How can one binder satisfy a surface that mixes opposite charges, nonpolar side chains and exposed backbone? That is the problem posed by this site on a KEOPS complex subunit from Candidatus Thermoplasmatota, where a strand bearing glutamates lies beside a helix bearing arginines.

The target sequence: MRSAVIEIEFEERKDLDIIFRSVKPEVEKEIPKTKVSIEKIDNKMMILRIESKDTSSLRAACNSFLRWIETARSVKEVIEVEDN

The starting nanobody: QVQLQESGGGLVQAGGSLRLSCAASGGTSSLYAMGWFRQAPGKEREFVAASSKSGGSTYYADSVRGRFTISRDNAKNTVYLEMNSLKPEDTAVYYCAAITLRVRSPSSDLAYLFWGQGTQVTVSS

Predicted complex (target, then binder):
């Protein structure tokens, strides 16, 4: 088994909450050979934990979820500009 | 999309020096950190060095500490790797990589979404 723990800091609780809510449904989907969890800590941190049977599955899962988180960050930024 | 372009690789004698450059373009205002990884034939890709966008935090693998220096030119969105006292075991393809999320530990390649194509460094004895 191979695992990764990725800790991501956010400057504002609002950003953390929005991105967490957008990613949580994807984390809850079943993925072959892979277990994923996310949690929020101290209103500033998101922790992504991934466990896979092999290194290639671990890399693919890390890449996929980090891309989801990055995409959510990018979309949130656009929405906030429009609200101003 | 962040795009990364490495340059500066080549052939050098043991004990010599080489400077790698990596220029970032596209979405660079969201960059948090840039770093260098390397991969020798038949080996896993390994961390070399990383720097925050501000240049205030630097990280080095133990195998290169004291010999390699990472630095940034924020105006050009470029990171440099000065490699001194080169050894044959430093021979590898060197990859520039970037993070846009504020990850706590930038030494794992699993945290990097954006990668260059790599530049070959060959150190002859």
């Amino acid at each position: 088994m191979r695992s990764a723990v990725i800790e991501i800091e956010f400057e504002e609780r609002k950003d953390l909450d929005i991105i967490f809510r957008s990613v949580k449904p994807e984390v809850e989907k079943e993925i072959p050979k892979t277990k994923v969890s996310i949690e929020k800590i101290d209103n500033k941190m998101m922790i992504l934990r991934i466990e896979s049977k092999d290194t290639s599955s671990l890399r693919a899962a890390c890449n996929s979820f980090l891309r989801w988180i990055e995409t959510a960050r990018s979309v949130k930024e656009v929405i906030e500009v429009e609200d101003n | 999309q962040v795009q990364l372009q490495e340059s500066g690789g080549g052939l050098v004698q043991a004990g010599g020096s080489l400077r790698l450059s990596c220029a970032a373009s596209g979405g660079t205002s969201s960059l948090y950190a840039m770093g260098w990884f390397r991969q020798a034939p038949g080996k896993e890709r390994e961390f070399v060095a990383a720097s925050s966008k501000s240049g205030g935090s630097t990280y080095y693998a133990d195998s290169v500490r004291g010999r390699f220096t990472i630095s940034r030119d924020n105006a050009k969105n470029t990171v440099y790797l000065e490699m001194n006292s080169l050894k044959p075991e430093d021979t590898a393809v060197y990859y520039c990589a970037a993070i846009t999320l504020r990850v706590r530990s930038p030494s794992s390649d699993l945290a990097y979404l954006f990668w260059g194509q790599g530049t070959q460094v060959t150190v002859s004895s």

All structures and binding outcomes here are computed predictions, not measurements. Each candidate is made from the best design so far, called the template, and compared with it. Mutations are always in the binder. Residues 100 to 113 lie in its CDR3 loop, and other residues are the target's unless assigned to the binder.

## Candidate 1

Arg102 forms a salt bridge with target Glu11, Arg104 with Glu7 and Glu9, and Asp109 with Arg59. Is combining R102H, R104Y and D109E harmful or helpful?

Harmful, the prediction says. The backbone hydrogen bonds to the strand survive, Glu109 still pairs with Arg59, and Tyr104 lies against Glu7, Glu9 and Met45. Lost positive charge or added aromatic bulk could be responsible.

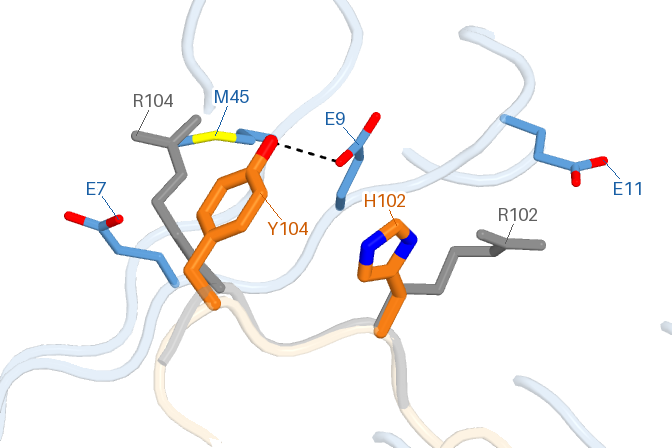
R102H and R104Y, with old side chains gray and new ones orange, beside target Glu7, Glu9, Glu11 and Met45 in blue. Throughout, dashed lines are the polar contacts of just the one model drawn; the text counts only contacts that most of the models share.

## Candidate 2

The binder's Ser30, in CDR1, only grazes Arg73. Would S30N make the binder better?

Probably not; predicted binding looks unchanged. Asn30 rests against Arg73 and hydrogen-bonds to it, perhaps only replacing bonds to water. Serine stays.

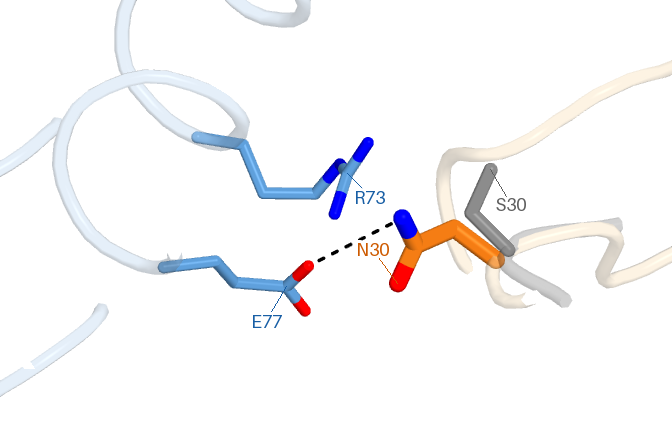
S30N near target Arg73 and Glu77.

## Candidate 3

Ser105 has no lasting target contact, Asp109 pairs with Arg59, and Leu110 touches Arg59 and Cys62. Does a candidate with S105R, D109S and L110F bind better or worse than the template?

Better; predicted binding improves, and this becomes the template. Arg105 pairs with Glu7, Ser109 hydrogen-bonds to Arg59, and Phe110 nestles among Ala4, Thr55, Leu58, Arg59 and Cys62. The binder's framework Glu44 also gains a salt bridge with Arg2. The ring plausibly fills a largely nonpolar pocket, though no single mutation can take the credit.

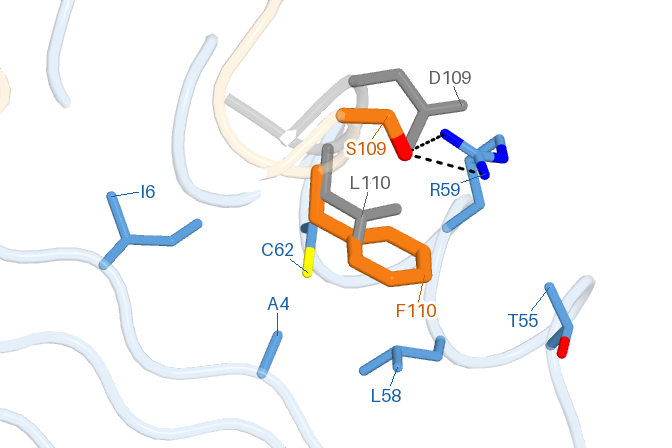
L110F and D109S with target Ala4, Thr55, Leu58, Arg59 and Cys62.

## Candidate 4

Arg102 and Arg104 bond to the strand's backbone and pair with Glu11 and Glu9, while Phe110 occupies its pocket. Do R102I, R104S and F110R together disrupt association?

Yes, severely in the prediction. No reliable bound arrangement emerges, so contacts cannot apportion the blame.

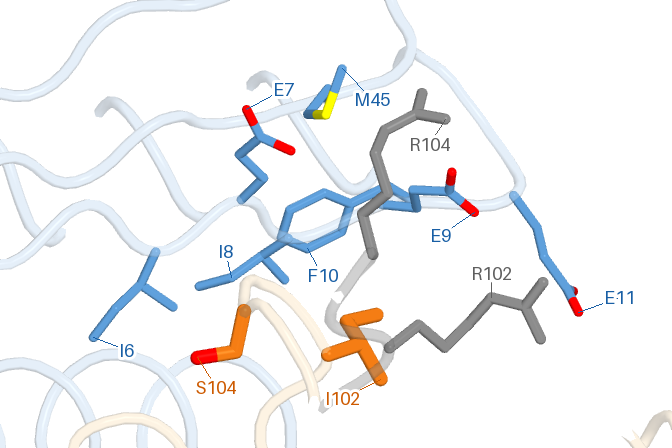
R102I and R104S, laid onto the template's pose, near target Glu7, Glu9 and Glu11.

## Candidate 5

Phe110 reaches from Ala4 on the strand to Leu58 and its helical neighbors. After F110V, how well does the nanobody bind?

Less well than before, by prediction. Val110 touches only Arg59 and Cys62, and the binder's Glu44 and Arg105 lose their salt bridges. Valine seems too short to fill the pocket.

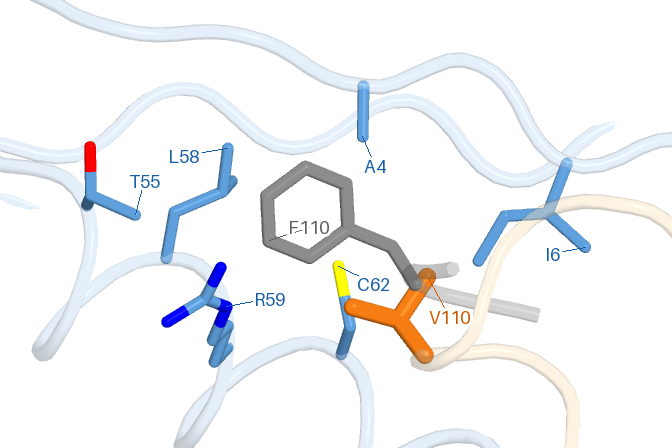
F110V among target Ala4, Leu58, Arg59 and Cys62.

## Candidate 6

Arg102 leans on Glu9, shares a backbone hydrogen bond with it, and pairs with Glu11. How does R102P change binding?

It leaves predicted binding about as is, and arginine stays. Pro102 keeps the backbone bond and touches Ile8 and Glu9, while Thr100 and Leu101 gain helix contacts. The Glu11 salt bridge therefore appears replaceable.

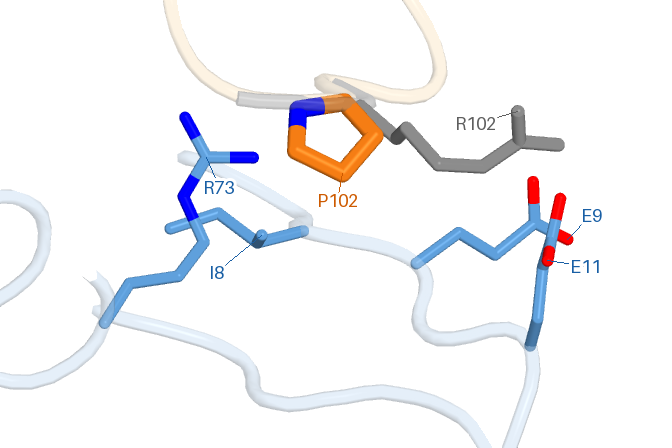
R102P beside target Ile8, Glu9 and Glu11.

## Candidate 7

Arg105 forms a salt bridge with Glu7. Is R105L harmful or helpful?

Harmful, as modelled. Leu105 finds no steady partner on the target. Leucine cannot complement a carboxylate, so the lost charge pair is the likely cost.

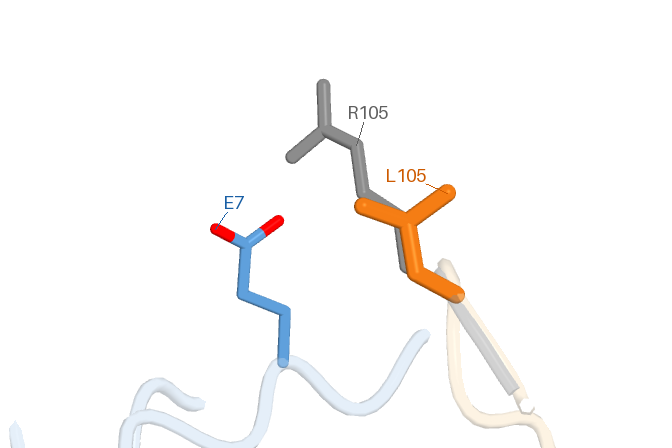
R105L near target Glu7.

## Candidate 8

Arg104 bonds to the Glu7 backbone, lies against Glu7 and Met45, and pairs with Glu9. Would R104W make the binder better?

Probably not; predicted binding looks far worse. Trp104 keeps those contacts except the salt bridge. That loss alone may not explain so large a drop, and a bulky ring may suit this acidic surface poorly.

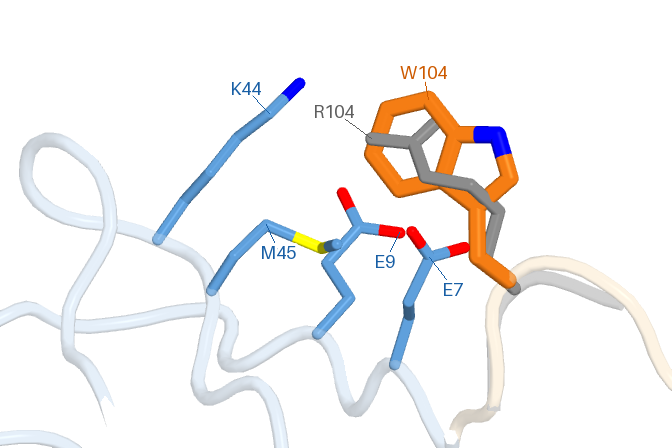
R104W with target Glu7, Glu9, Lys44 and Met45.

## Candidate 9

Leu113 rests on Asn63, Leu66 and Arg67 along the helix. If you ordered L113V, should you expect better or worse binding?

Neither; it is predicted to be about the same, and leucine stays. Val113 loses Asn63 but keeps Leu66 and Arg67, which may be packing enough.

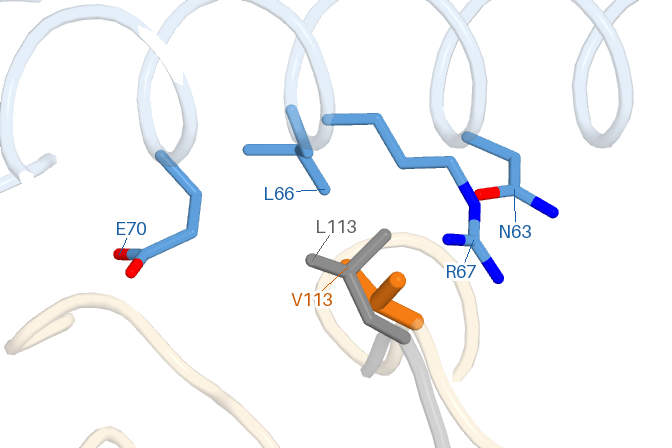
L113V against target Asn63, Leu66, Arg67 and Glu70.

## Candidate 10

Phe110 contacts Ala4, Thr55, Leu58, Arg59 and Cys62. Does F110R alone disrupt association?

Yes, predicted association suffers greatly, and the binder cannot be placed with confidence. Burying a positive charge beside Arg59 is probably costly. This mutation could by itself account for candidate 4.

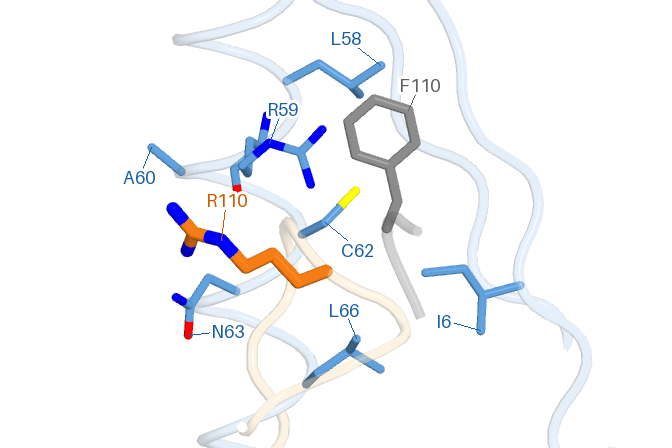
F110R, laid onto the template's pose, near target Leu58, Arg59 and Cys62.

## Candidate 11

Ser108 makes no consistent contact with the target. After S108N, how well does the nanobody bind?

Better than before, by prediction, so Asn108 joins the template. It hydrogen-bonds to the backbone of Val5, and Ser109 gains a backbone hydrogen bond with Arg59. The longer amide side chain probably spans a gap that serine cannot.

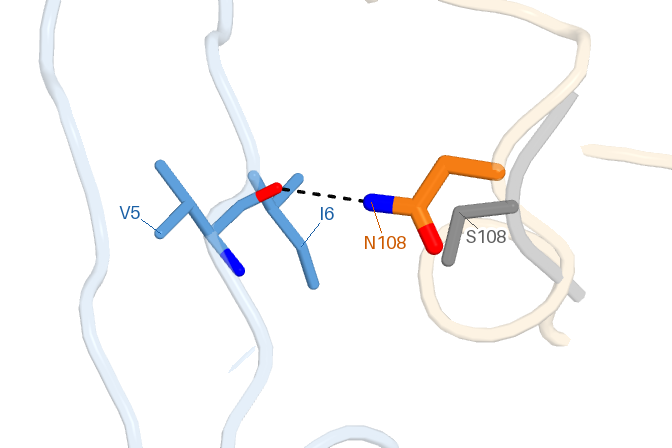
S108N beside target Val5 and Ile6.

## Candidate 12

Val103 lightly brushes Ile6, Glu7 and Ile8. How does V103I change binding?

It boosts predicted binding and is carried forward. Ile103 itself only skims Glu7, so its own contacts do not explain the gain. Ala111 now meets Ile6, which may reflect a small shift of the loop.

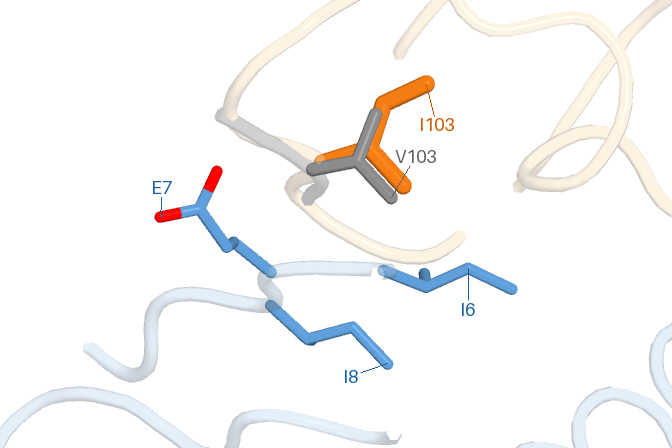
V103I along target Ile6, Glu7 and Ile8.

## Candidate 13

With Asn108 and Ile103 in place, Phe110 still sits between strand and helix. Is F110R harmful or helpful in this setting?

Very harmful, the prediction says, again with no trustworthy placement. The changes elsewhere in the loop apparently cannot offset trading the ring for a charge.

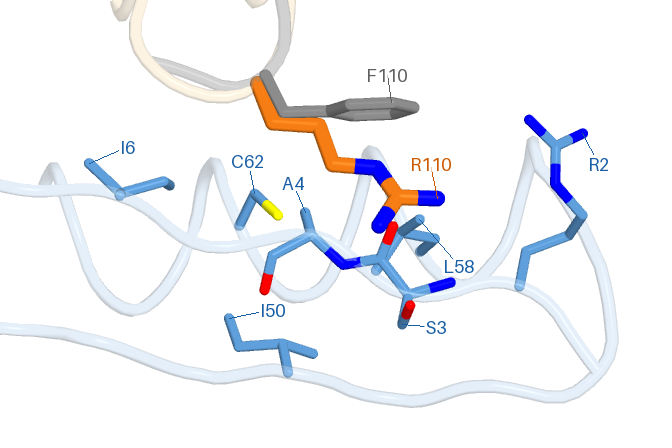
F110R, laid onto the template's pose, near target Ala4, Ile6, Leu58 and Cys62.

## Candidate 14

Leu101 sits against Ile8 and Ile69, Arg105 now only grazes Glu7, and Asn108 bonds to Val5. Would L101I, R105Y and N108G make the binder better?

Probably not; predicted binding looks far worse. The modelled complex is too uncertain to supply contacts. Glycine necessarily removes the amide that reaches Val5, but any of the mutations could contribute.

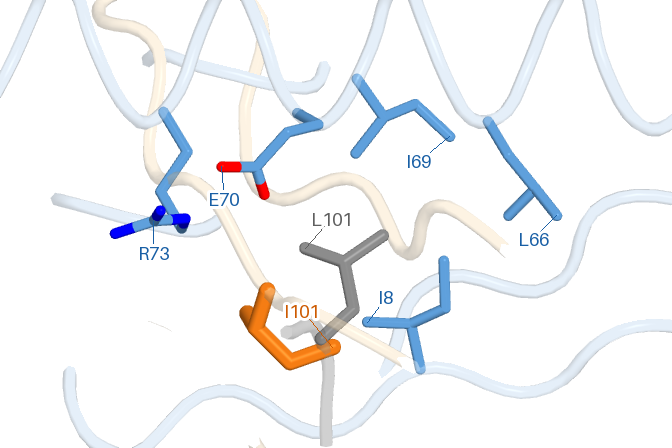
L101I, laid onto the template's pose, near target Ile8, Leu66 and Ile69.

## Candidate 15

Thr100 hydrogen-bonds to Glu70, Leu101 touches Ile8 and Ile69, and Phe110 fills its pocket. Does a candidate with T100A, L101F and F110L bind better or worse?

Worse; predicted binding drops sharply. Ala100 loses the Glu70 hydrogen bond but gains a backbone bond with Arg73. Phe101 adds Leu66 and Glu70, while Leu110 lets go of Ala4 and Thr55. An underfilled pocket is one of several plausible causes.

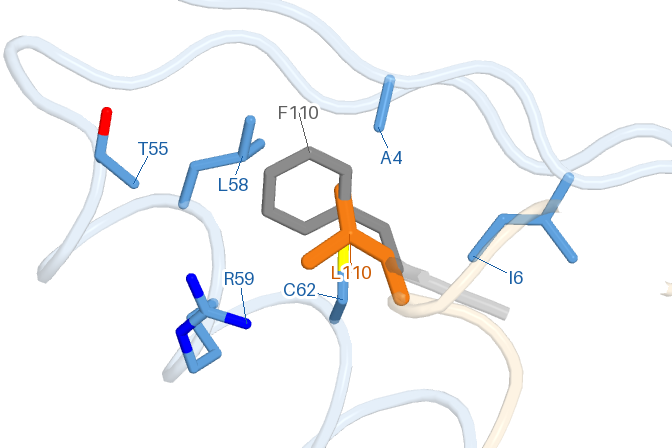
F110L among target Ala4, Thr55, Leu58 and Cys62.

## Candidate 16

The binder's Ser30 brushes Arg73, Ser109 hydrogen-bonds to Arg59, and Phe110 bridges strand and helix. Do S30Y, S109T and F110L disrupt association?

Yes, predicted association is badly disrupted. Binder Tyr30 lies on Arg73 and Glu77, but Thr109 disengages, Leu110 misses Ala4 and Thr55, and Asn108 loses Val5. Sharing F110L with candidate 15 makes that mutation a suspect without isolating it.

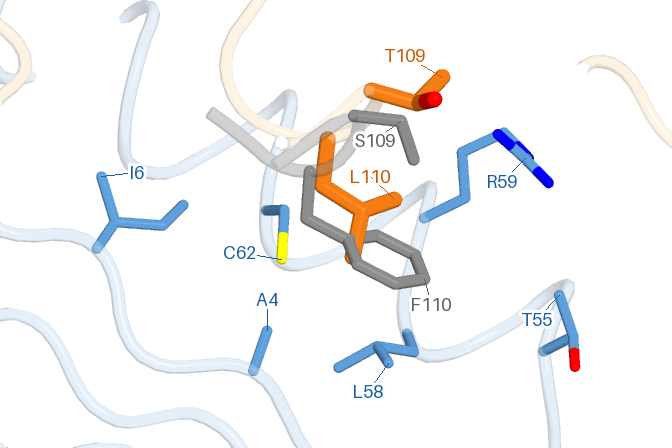
F110L and S109T with target Ala4, Thr55, Arg59 and Cys62.

## Candidate 17

Arg104 still touches Glu7 and Met45 and pairs with Glu9. After R104T, how well does the nanobody bind?

About as well as before, by prediction, and arginine stays. Thr104 keeps the backbone bond, adds a hydrogen bond to Glu7, and rests against both glutamates. A small polar residue can apparently stand in for the salt bridge, which points to bulk or nonpolar character as tryptophan's problem.

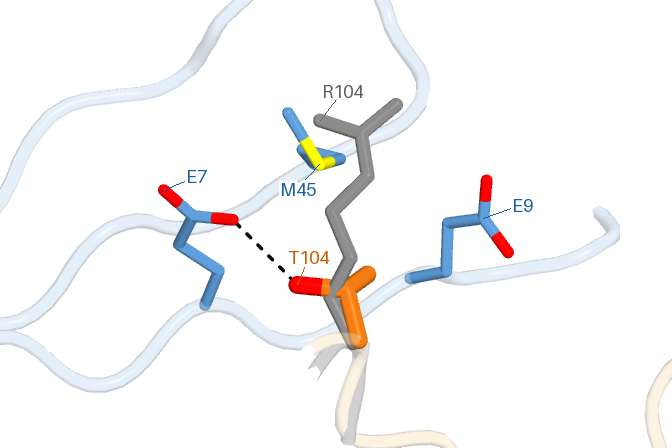
R104T beside target Glu7, Glu9 and Met45.

## Candidate 18

Arg102 bonds to the Glu9 backbone, leans on that residue, and pairs with Glu11. How does R102G change binding?

It erodes predicted binding. Gly102 retains only the backbone bond, and Phe110 loses Thr55. Since proline sheds the salt bridge without penalty, lost packing or added flexibility is the likelier cause.

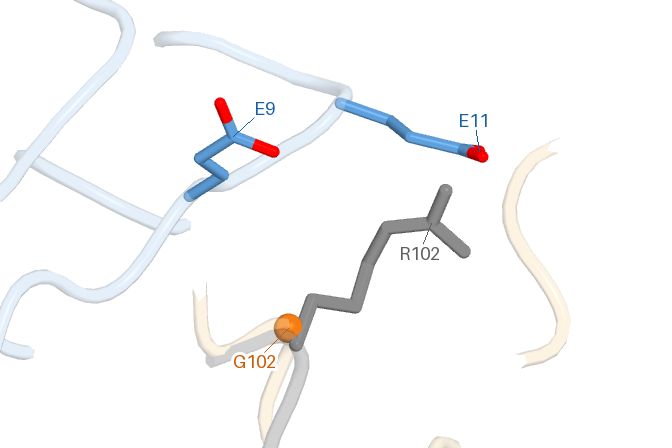
R102G near target Glu9 and Glu11.

## Candidate 19

Leu101 lies between Ile8 and Ile69. Is L101F alone harmful or helpful?

Harmful, as modelled. Phe101 keeps both partners and adds Glu70 and Arg73, so the contacts do not explain the decline. The ring may crowd a space better suited to leucine.

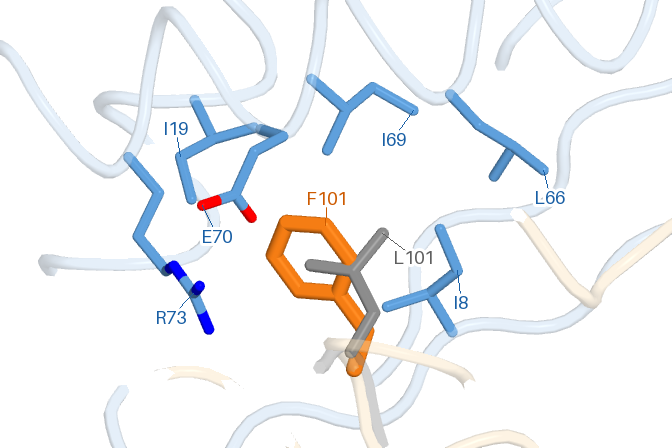
L101F among target Ile8, Ile69, Glu70 and Arg73.

## What the target asks of a binder

The best design is candidate 12, which carries V103I, S105R, S108N, D109S and L110F. It is predicted to bind far better than the starting nanobody, with a confidently modelled interface.

Its sequence: QVQLQESGGGLVQAGGSLRLSCAASGGTSSLYAMGWFRQAPGKEREFVAASSKSGGSTYYADSVRGRFTISRDNAKNTVYLEMNSLKPEDTAVYYCAAITLRIRRPSNSFAYLFWGQGTQVTVSS

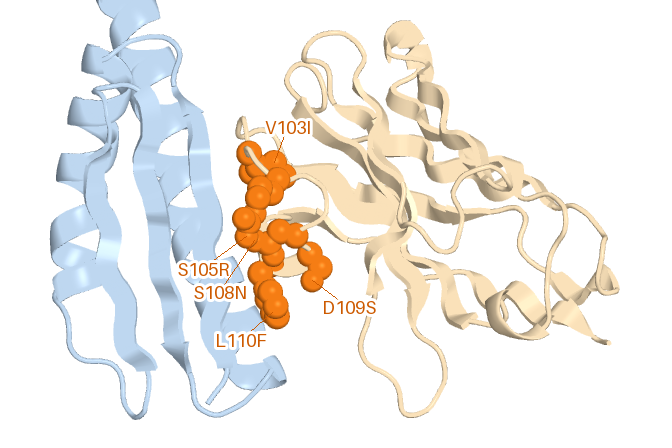
The final complex, with the target pale blue, the binder pale orange and side chains that differ from the start as orange spheres.

The predictions favor a CDR3 that pairs with the target's strand while covering the adjacent helix. The clearest preference is for phenylalanine at binder position 110, in the pocket lined by Ala4, Thr55, Leu58, Arg59 and Cys62. Leucine suits position 101, against Ile8 and Ile69, and either leucine or valine serves at 113.

Along the strand, positions 102 and 104 supply backbone hydrogen bonds, with arginine or proline accepted at 102 and arginine or threonine at 104. Asparagine is favored at 108, where it reaches the Val5 backbone, and isoleucine at 103 for less obvious reasons. Arginine outperforms leucine at 105, although its Glu7 salt bridge fades in later templates. Thr100 and Ser109 hydrogen-bond to the helix, but neither is tested alone.

The predictions disfavor arginine or valine at 110, tryptophan at 104, glycine at 102 and phenylalanine at 101. They appear to reward side chains that fit their space and keep the loop seated, more than those that simply add contacts.